Shaping a nanobody against Cmr5

A glutamate sits on a loop of Cmr5, beside a helix bearing leucine and isoleucine side chains, and the starting nanobody met it with two of its binding loops. The target, from Pseudomonadota, is a protein associated with type III-B CRISPR systems.

Target sequence: MRTMDQQRAEYAWEHVRGRCAKDYANLAKSMPAMVMTNGLMPTLAFLEGKGDAHHRRLLSDVLGWLIQRQILESEPDFRDAMEQLRKMSAREYQRATEETLAILKWIRHFADAVKE

Starting nanobody: AVQLQASGGGFVQPGGSLRLSCAASGFVPFIYTTGWFRQAPGKEREFVSAIKRKSGRTYYADSVKGRFTISRDNSKNTVYLQMNSLRAEDTATYYCAAQILLFATVDAEEEYDYWGQGTQVTVSS

Predicted starting complex, target first:
């Protein structure tokens, strides 16, 4: 049986190992602090607002993990994802934030390890 | 990694039908979209159809709309392409492909992360 942290590592590896530009890796390094300082929703909005390929990719990888964890439902576009997060209880939102930080730990480490 | 196995190709007369299958194995839960592309000799690879894994939303190229139907069976990690009213111009190697990027464009082949080896469809008298 795999632990949850092993599942996070597997997800992060599969999403990073074949496609890791230096810009993505540099962005991923700053993301945990941004989430801790500004909160989850403002950080996701920042990624959407930039619109560059590596911002879009990282946003997709984070939201994709939250979908895998069934914290977000279906395959939302950005607006639907924000609506789901906005409607969450404080406990659910904290869980979403914790899982985001947990997946970013692995994404950051793997991205740094395999960057071009 | 994700492995994709395309099958179900063959020879068929014009007006006939074939059903293609794309079976996925490996890192399957992170697939958001499975798509079909085709390439005839001397031509560029072109988009045929795609289906979203969770919602089941479907997409079709105009040239196949009304004749082809894409579907999925998530319990078998398999996507199907039912091809009806086949024409000579449908002759091609058909490839299935998968996207693991949530916001990828469904008809952009460069945004598909994993590709199967293809299966030949030949429509001839």
């Amino acid at each position: 049986m795999r632990t949850m942290d092993q599942q996070r590592a597997e997800y992060a590896w599969e999403h990073v190992r074949g496609r890791c530009a230096k810009d993505y890796a540099n962005l991923a390094k700053s993301m945990p602090a941004m989430v801790m300082t500004n909160g989850l929703m403002p950080t996701l909005a920042f990624l959407e607002g930039k619109g560059d390929a590596h911002h879009r990719r990282l946003l997709s990888d984070v939201l994709g993990w939250l979908i895998q964890r069934q914290i977000l439902e279906s395959e939302p576009d950005f607006r639907d994802a924000m609506e789901q997060l906005r409607k969450m209880s404080a406990r659910e939102y904290q869980r979403a934030t914790e899982e985001t930080l947990a997946i970013l730990k692995w994404i950051r480490h793997f991205a740094d390890a395999v960057k071009e | 990694a994700v492995q994709l196995q395309a099958s179900g190709g063959g020879f068929v007369q014009p007006g006939g039908s074939l059903r293609l299958s794309c079976a996925a194995s490996g890192f399957v839960p992170f697939i958001y979209t499975t798509g079909w592309f085709r390439q005839a000799p001397g031509k560029e690879r072109e988009f045929v159809s795609a289906i979203k894994r969770k919602s089941g939303r479907t997409y079709y190229a105009d040239s196949v709309k009304g004749r082809f139907t894409i579907s999925r069976d998530n319990s078998k990690n398999t996507v199907y392409l039912q091809m009806n009213s086949l024409r000579a111009e449908d002759t091609a190697t058909y490839y299935c492909a998968a996207q693991i990027l949530l916001f990828a464009t469904v008809d952009a082949e460069e945004e598909y992360d994993y590709w199967g080896q293809g299966t030949q469809v030949t429509v001839s008298s």

All structures and outcomes here were computed, and none was measured in a laboratory. Residues are numbered sequentially along each chain, not by an antibody scheme.

That glutamate, target Glu75, initially touched binder residues 52 to 55 in CDR2 and Leu102 in CDR3. Binder Leu102 and Phe103 lay against the helix carrying target Leu59, Leu63 and Ile67, while Phe27 and Phe30 of CDR1 covered the helix carrying target Tyr11 and Glu14. Each candidate was compared with the parent sequence, meaning the best design up to that point.

The candidate P29Q+R53K ranked better than the start and became the parent sequence. In CDR1, Pro29 had only grazed target Gln68, whereas Gln29 made a backbone hydrogen bond with it. In CDR2, Lys53 gave up the backbone hydrogen bond that Arg53 had made to target Glu75, and binder Tyr32 came to rest on that glutamate. Replacing proline frees a backbone amide, which may have helped, but the substitutions were not separated.

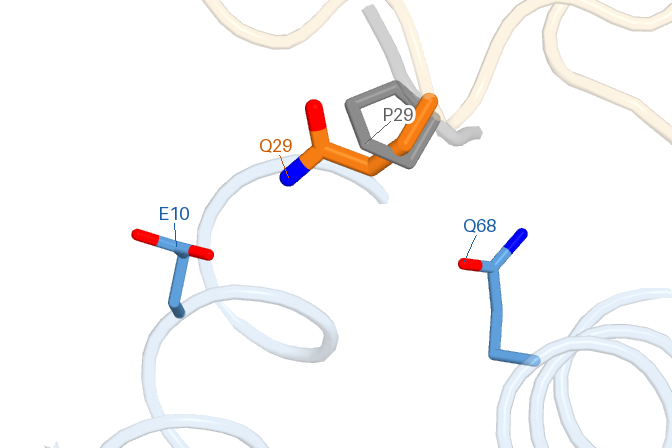
P29Q is shown near target Glu10 and Gln68, with the old side chain gray, the new one orange and target residues blue. These views use one predicted model apiece and draw its polar contacts as dashes; a bond that most other predictions lack is treated as absent in the text.

F27M+Y32P+D113N ranked far worse. In the parent sequence, binder Phe27 lay against target Glu10 and Glu14, Tyr32 against target Glu75, and Asp113 of CDR3 formed salt bridges with target Arg19 and Arg57. The candidate could not be placed reliably, so its contacts were unknown. Losing two aromatic rings and constraining the backbone with proline may have disrupted CDR1.

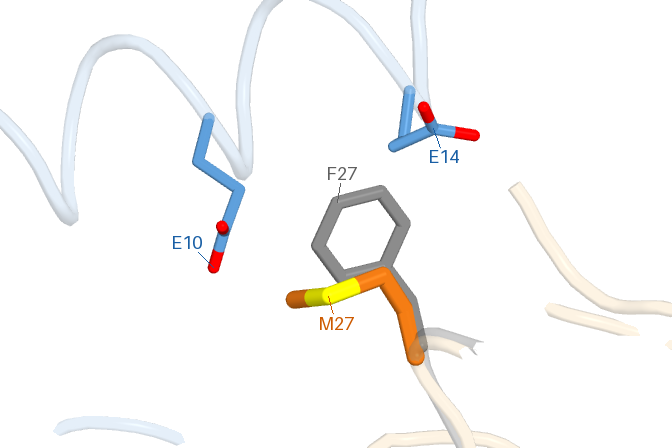
F27M is laid onto the parent's pose beside target Glu10 and Glu14.

With L102Y+Y114R, both in CDR3, the ranking was far worse, and no dependable complex emerged. Binder Leu102 had nestled among target Ser60, Leu63, Ile67 and Glu75, and Tyr114 had hydrogen-bonded to target Glu14. Tyrosine may have been too bulky for the leucine's place, although the arginine could also have been responsible.

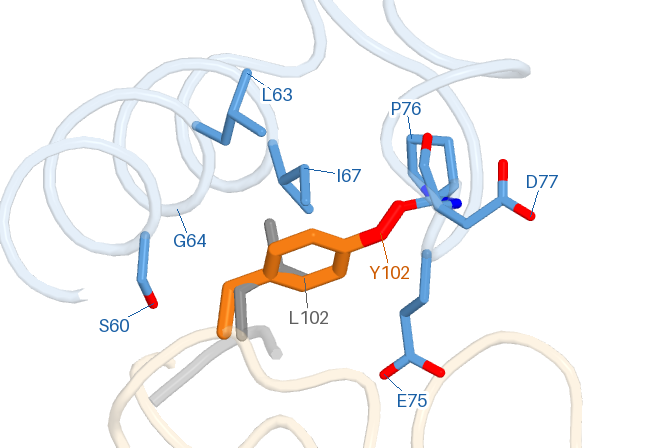
L102Y appears among target Ser60, Leu63, Ile67 and Glu75.

K54T+I100E+F103I also ranked far worse. Binder Thr54 made a backbone hydrogen bond to target Glu75, which lysine had only brushed. Binder Ile100 had held target His15, but Glu100 paired with target Arg57 instead. Binder Ile103 kept only target Leu59, where phenylalanine had also covered Ser60, Leu63 and Asp77. The nanobody shifted, and its Phe27 left target Glu10 and Glu14, suggesting that new polar bonds could not repay the lost packing.

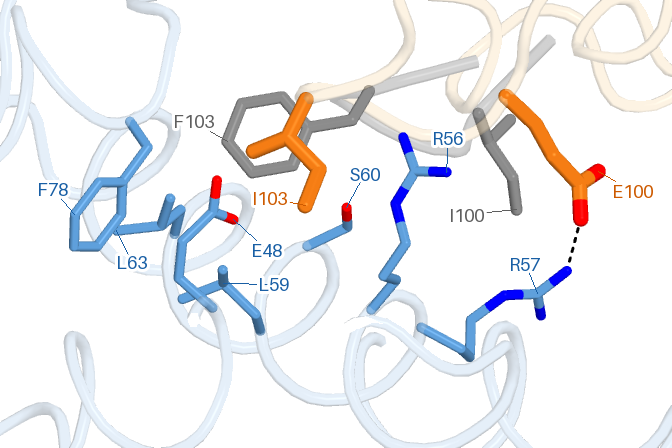
F103I and I100E are drawn with target Arg57, Leu59, Ser60 and Leu63.

The pair L102H+F103K ranked far worse than the parent sequence. Both original side chains had lain on target Leu63, and the candidate found no trustworthy placement. Polar or charged groups were probably costly to bury against this nonpolar patch.

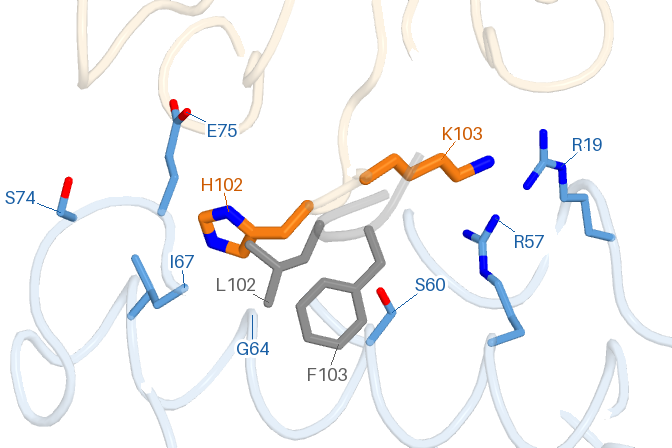
L102H and F103K are overlaid on the parent's pose, with target Ser60, Gly64, Ile67 and Glu75.

D113G left the ranking about the same, and the parent sequence was kept. Glycine removed the salt bridges to target Arg19 and Arg57 and made no lasting contact itself. Those bridges apparently contributed little, as is common where water competes for charged groups.

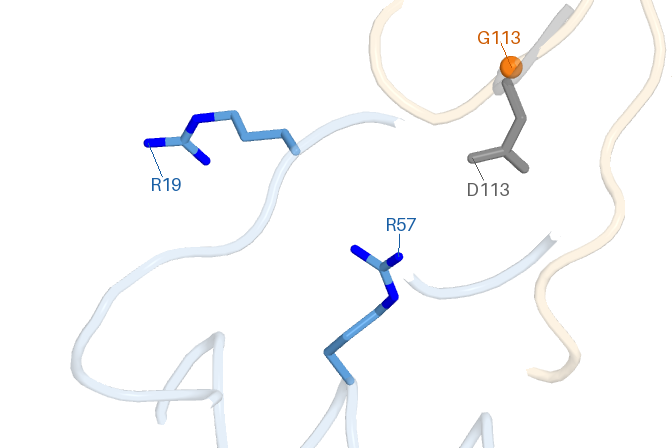
D113G is shown beside target Arg19 and Arg57.

For F27H+Y32N+K54H, the result was a far worse ranking, with no reliable model of the complex. Binder Lys54 had scarcely reached target Ser74 and Glu75, so the likelier cause was replacing the CDR1 rings that rested on target Glu10, Glu14 and Glu75 with smaller, more polar groups.

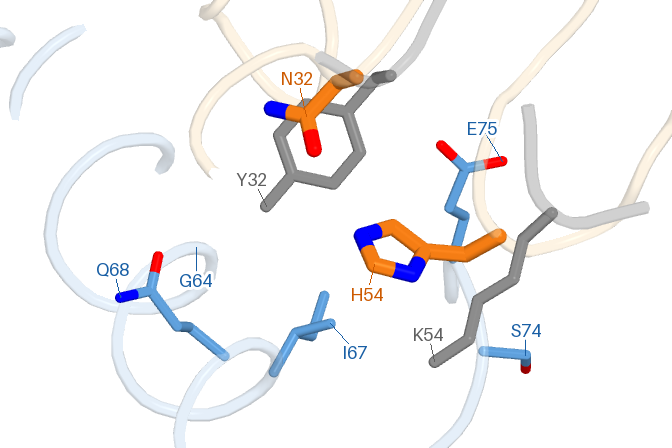
K54H and Y32N appear with target Gly64, Ile67, Ser74 and Glu75.

L101N ranked better and was carried forward. In CDR3, Leu101 had touched target Arg57 and Ser60, while Asn101 retained only the arginine contact. A small amide plausibly suited this charged surface better than leucine did, though the contacts alone did not explain the gain.

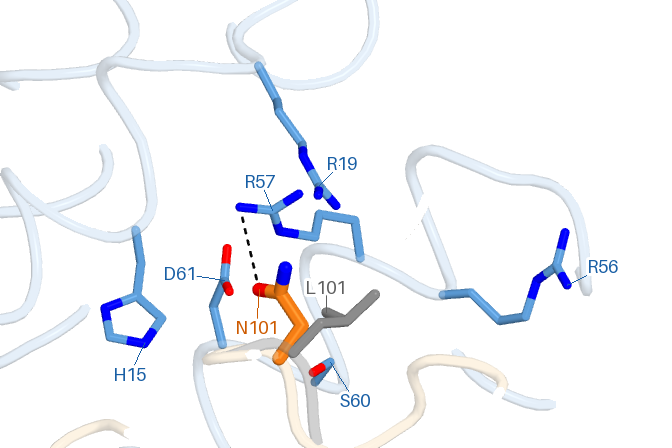
L101N is drawn near target Arg57, Ser60 and Asp61.

D113Y ranked about level with the new parent sequence and was not adopted. Tyrosine replaced the salt bridge to target Arg19 with a hydrogen bond and packing against the same residue. Together with the glycine result, this suggested a tolerant position.

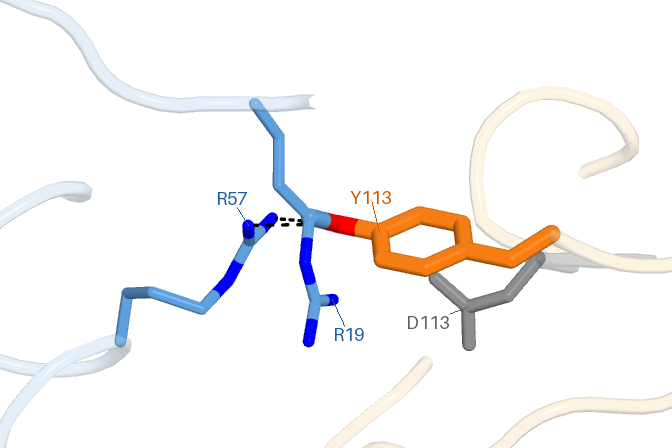
D113Y is shown with target Arg19 and Arg57.

K52H+F103W+D113Q ranked better, becoming the parent sequence. Binder His52 lay against target Glu75 and hydrogen-bonded to it, where lysine had made only glancing contact. Binder Trp103 kept the phenylalanine's packing partners, added target Arg56 and Phe78, and hydrogen-bonded to the backbone of target Pro76. Binder Gln113 lost the bridge to target Arg19. Tryptophan's broader ring and NH donor seemed well matched to a nonpolar patch edged by backbone, but the gain belonged to the three substitutions together.

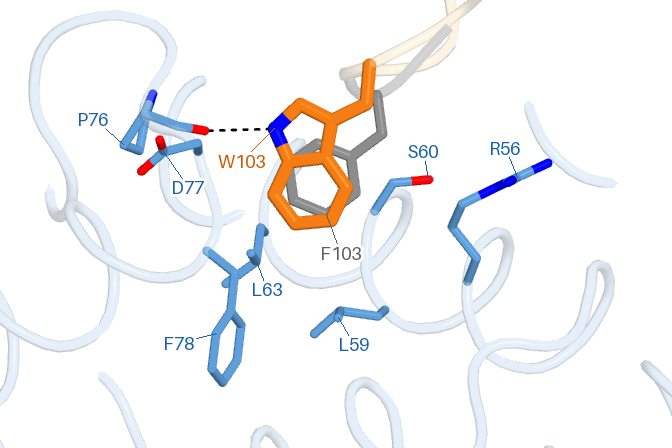
F103W appears among target Arg56, Leu59, Leu63, Pro76 and Phe78.

On its own, Y32F ranked worse. Binder Phe32 still touched target Glu75 and added target Gly64 and Ile67, so lost packing was not the explanation. The tyrosine hydroxyl may have suited this partly polar setting, even without a steady hydrogen bond to the target.

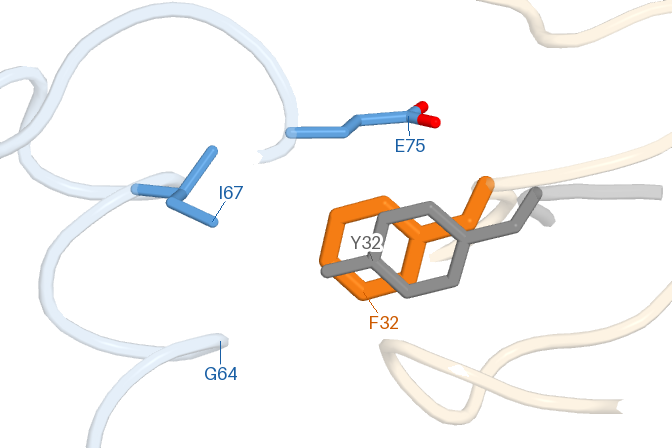
Y32F is drawn beside target Gly64, Ile67 and Glu75.

The double reversion H52K+W103F ranked worse. Binder Lys52 formed a salt bridge with target Glu75 in place of histidine's contacts, while Phe103 lost target Phe78 and the bond to Pro76. This supported the value of binder His52 and Trp103 as a pair, without dividing the credit.

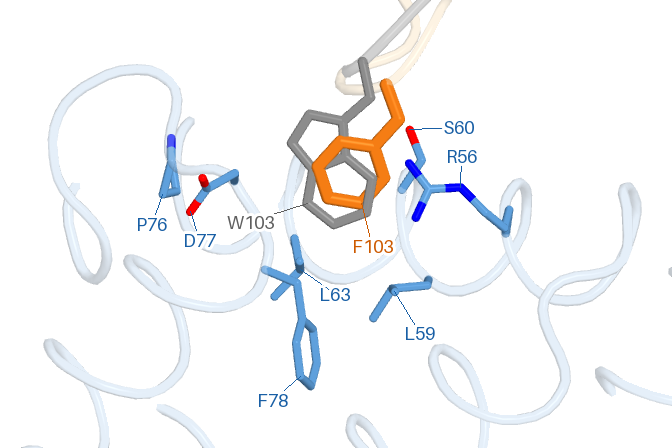
W103F is shown with target Leu59, Leu63, Pro76 and Phe78.

Y32E+H52R+L102Q ranked far worse and gave no credible arrangement on the target. All three original residues had touched target Glu75. Binder Glu32 may have repelled it, and Gln102 would have offered a polar amide to target Leu63 and Ile67.

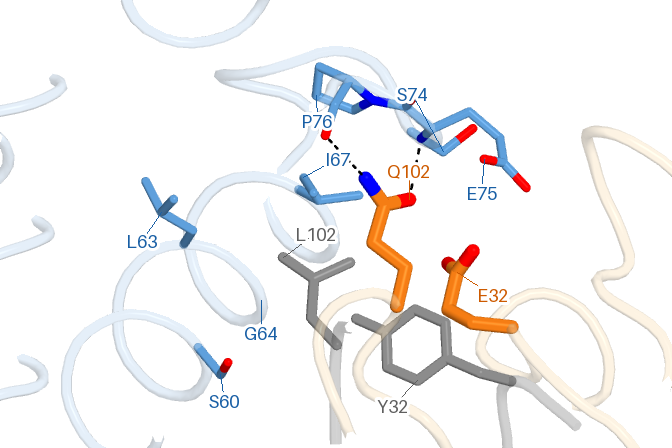
L102Q and Y32E appear near target Leu63, Ile67 and Glu75.

The combination Q29N+K54N+N101E ranked worse. Binder Asn29 preserved the backbone bond to target Gln68, and Asn54 gained hydrogen bonds to target Glu75 as binder His52 lost its own. Binder Asn101, which in this parent hydrogen-bonded to target Asp61, gave way to a glutamate bridging target Arg19 and Arg57. The added contacts may have displaced more useful ones, or the new acid may have sat too near target Asp61.

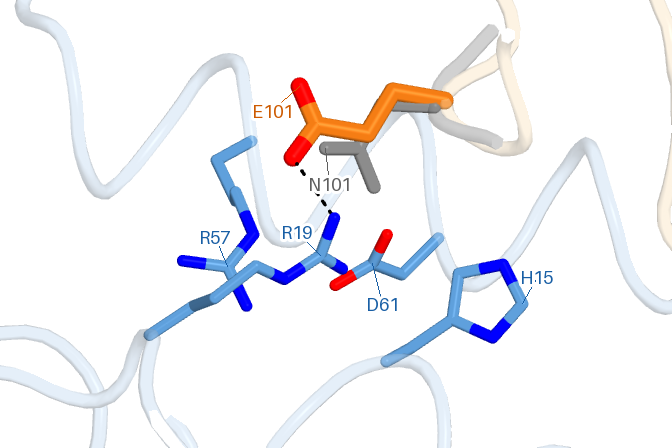
N101E is drawn with target His15, Arg19, Arg57 and Asp61.

Q29I+F30Y+W103F ranked far worse, and its position on the target was uncertain. Binder Gln29 had bonded to target Gln68, and Phe30 had fitted among target Tyr11, Glu14, His15 and Gln68. An added hydroxyl might have crowded that space, compounding the loss of tryptophan, though the branched isoleucine could also have contributed.

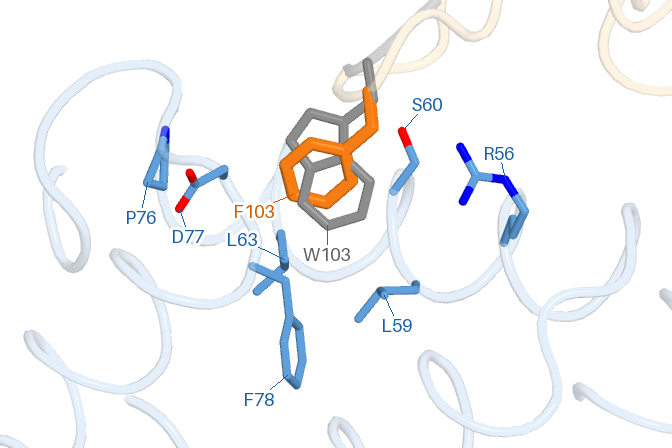
W103F appears beside target Arg56, Ser60, Asp77 and Phe78.

K53R+W103F likewise ranked far worse. Neither lysine nor arginine at binder position 53 held a steady target contact, and Phe103 again lost target Pro76 and Phe78. Every candidate that removed the tryptophan had fallen, but the contacts did not explain why this one fell further than H52K+W103F.

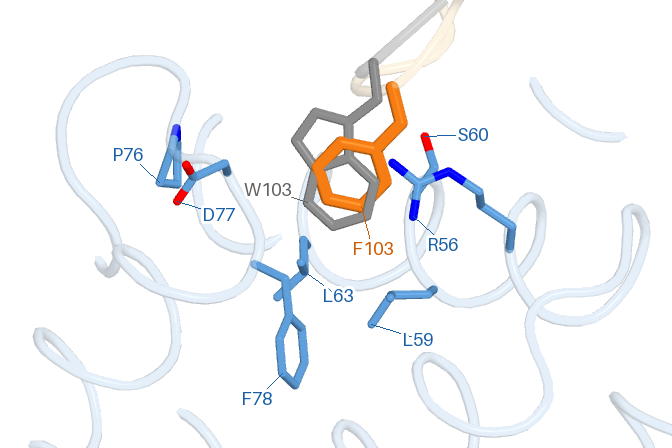
W103F is shown among target Leu59, Ser60, Leu63 and Pro76.

The best design overall carried P29Q+K52H+R53K+L101N+F103W+D113Q. It ranked far better than the start, and its interface was predicted with confidence.

Final nanobody: AVQLQASGGGFVQPGGSLRLSCAASGFVQFIYTTGWFRQAPGKEREFVSAIHKKSGRTYYADSVKGRFTISRDNSKNTVYLQMNSLRAEDTATYYCAAQINLWATVDAEEEYQYWGQGTQVTVSS

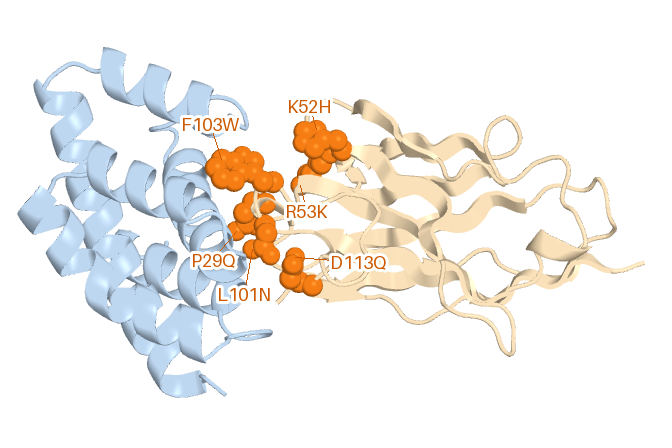
The whole final complex shows the target in pale blue and the binder in pale orange, with side chains that differ from the start as orange spheres.

The predictions favored a nonpolar CDR3 core, with Leu102 against target Leu63 and Ile67, Trp103 reaching from target Leu59 to Pro76 and Phe78, and Ile100 on target His15. Beside that core, they preferred a small neutral amide at binder position 101. They also favored keeping Phe27 and Phe30 in CDR1 over the helix around target Glu14, with Gln29 at target Gln68, and meeting target Glu75 with the polar rings of binder Tyr32 and His52. Most of these preferences rested on grouped substitutions, while binder position 113 accepted very different side chains individually. The changes to avoid, by these predictions, were polar or charged replacements in the CDR3 core, a smaller side chain at binder position 103, and loss of the CDR1 rings or the Tyr32 hydroxyl. Extra salt bridges did not make up for such losses in predicted packing.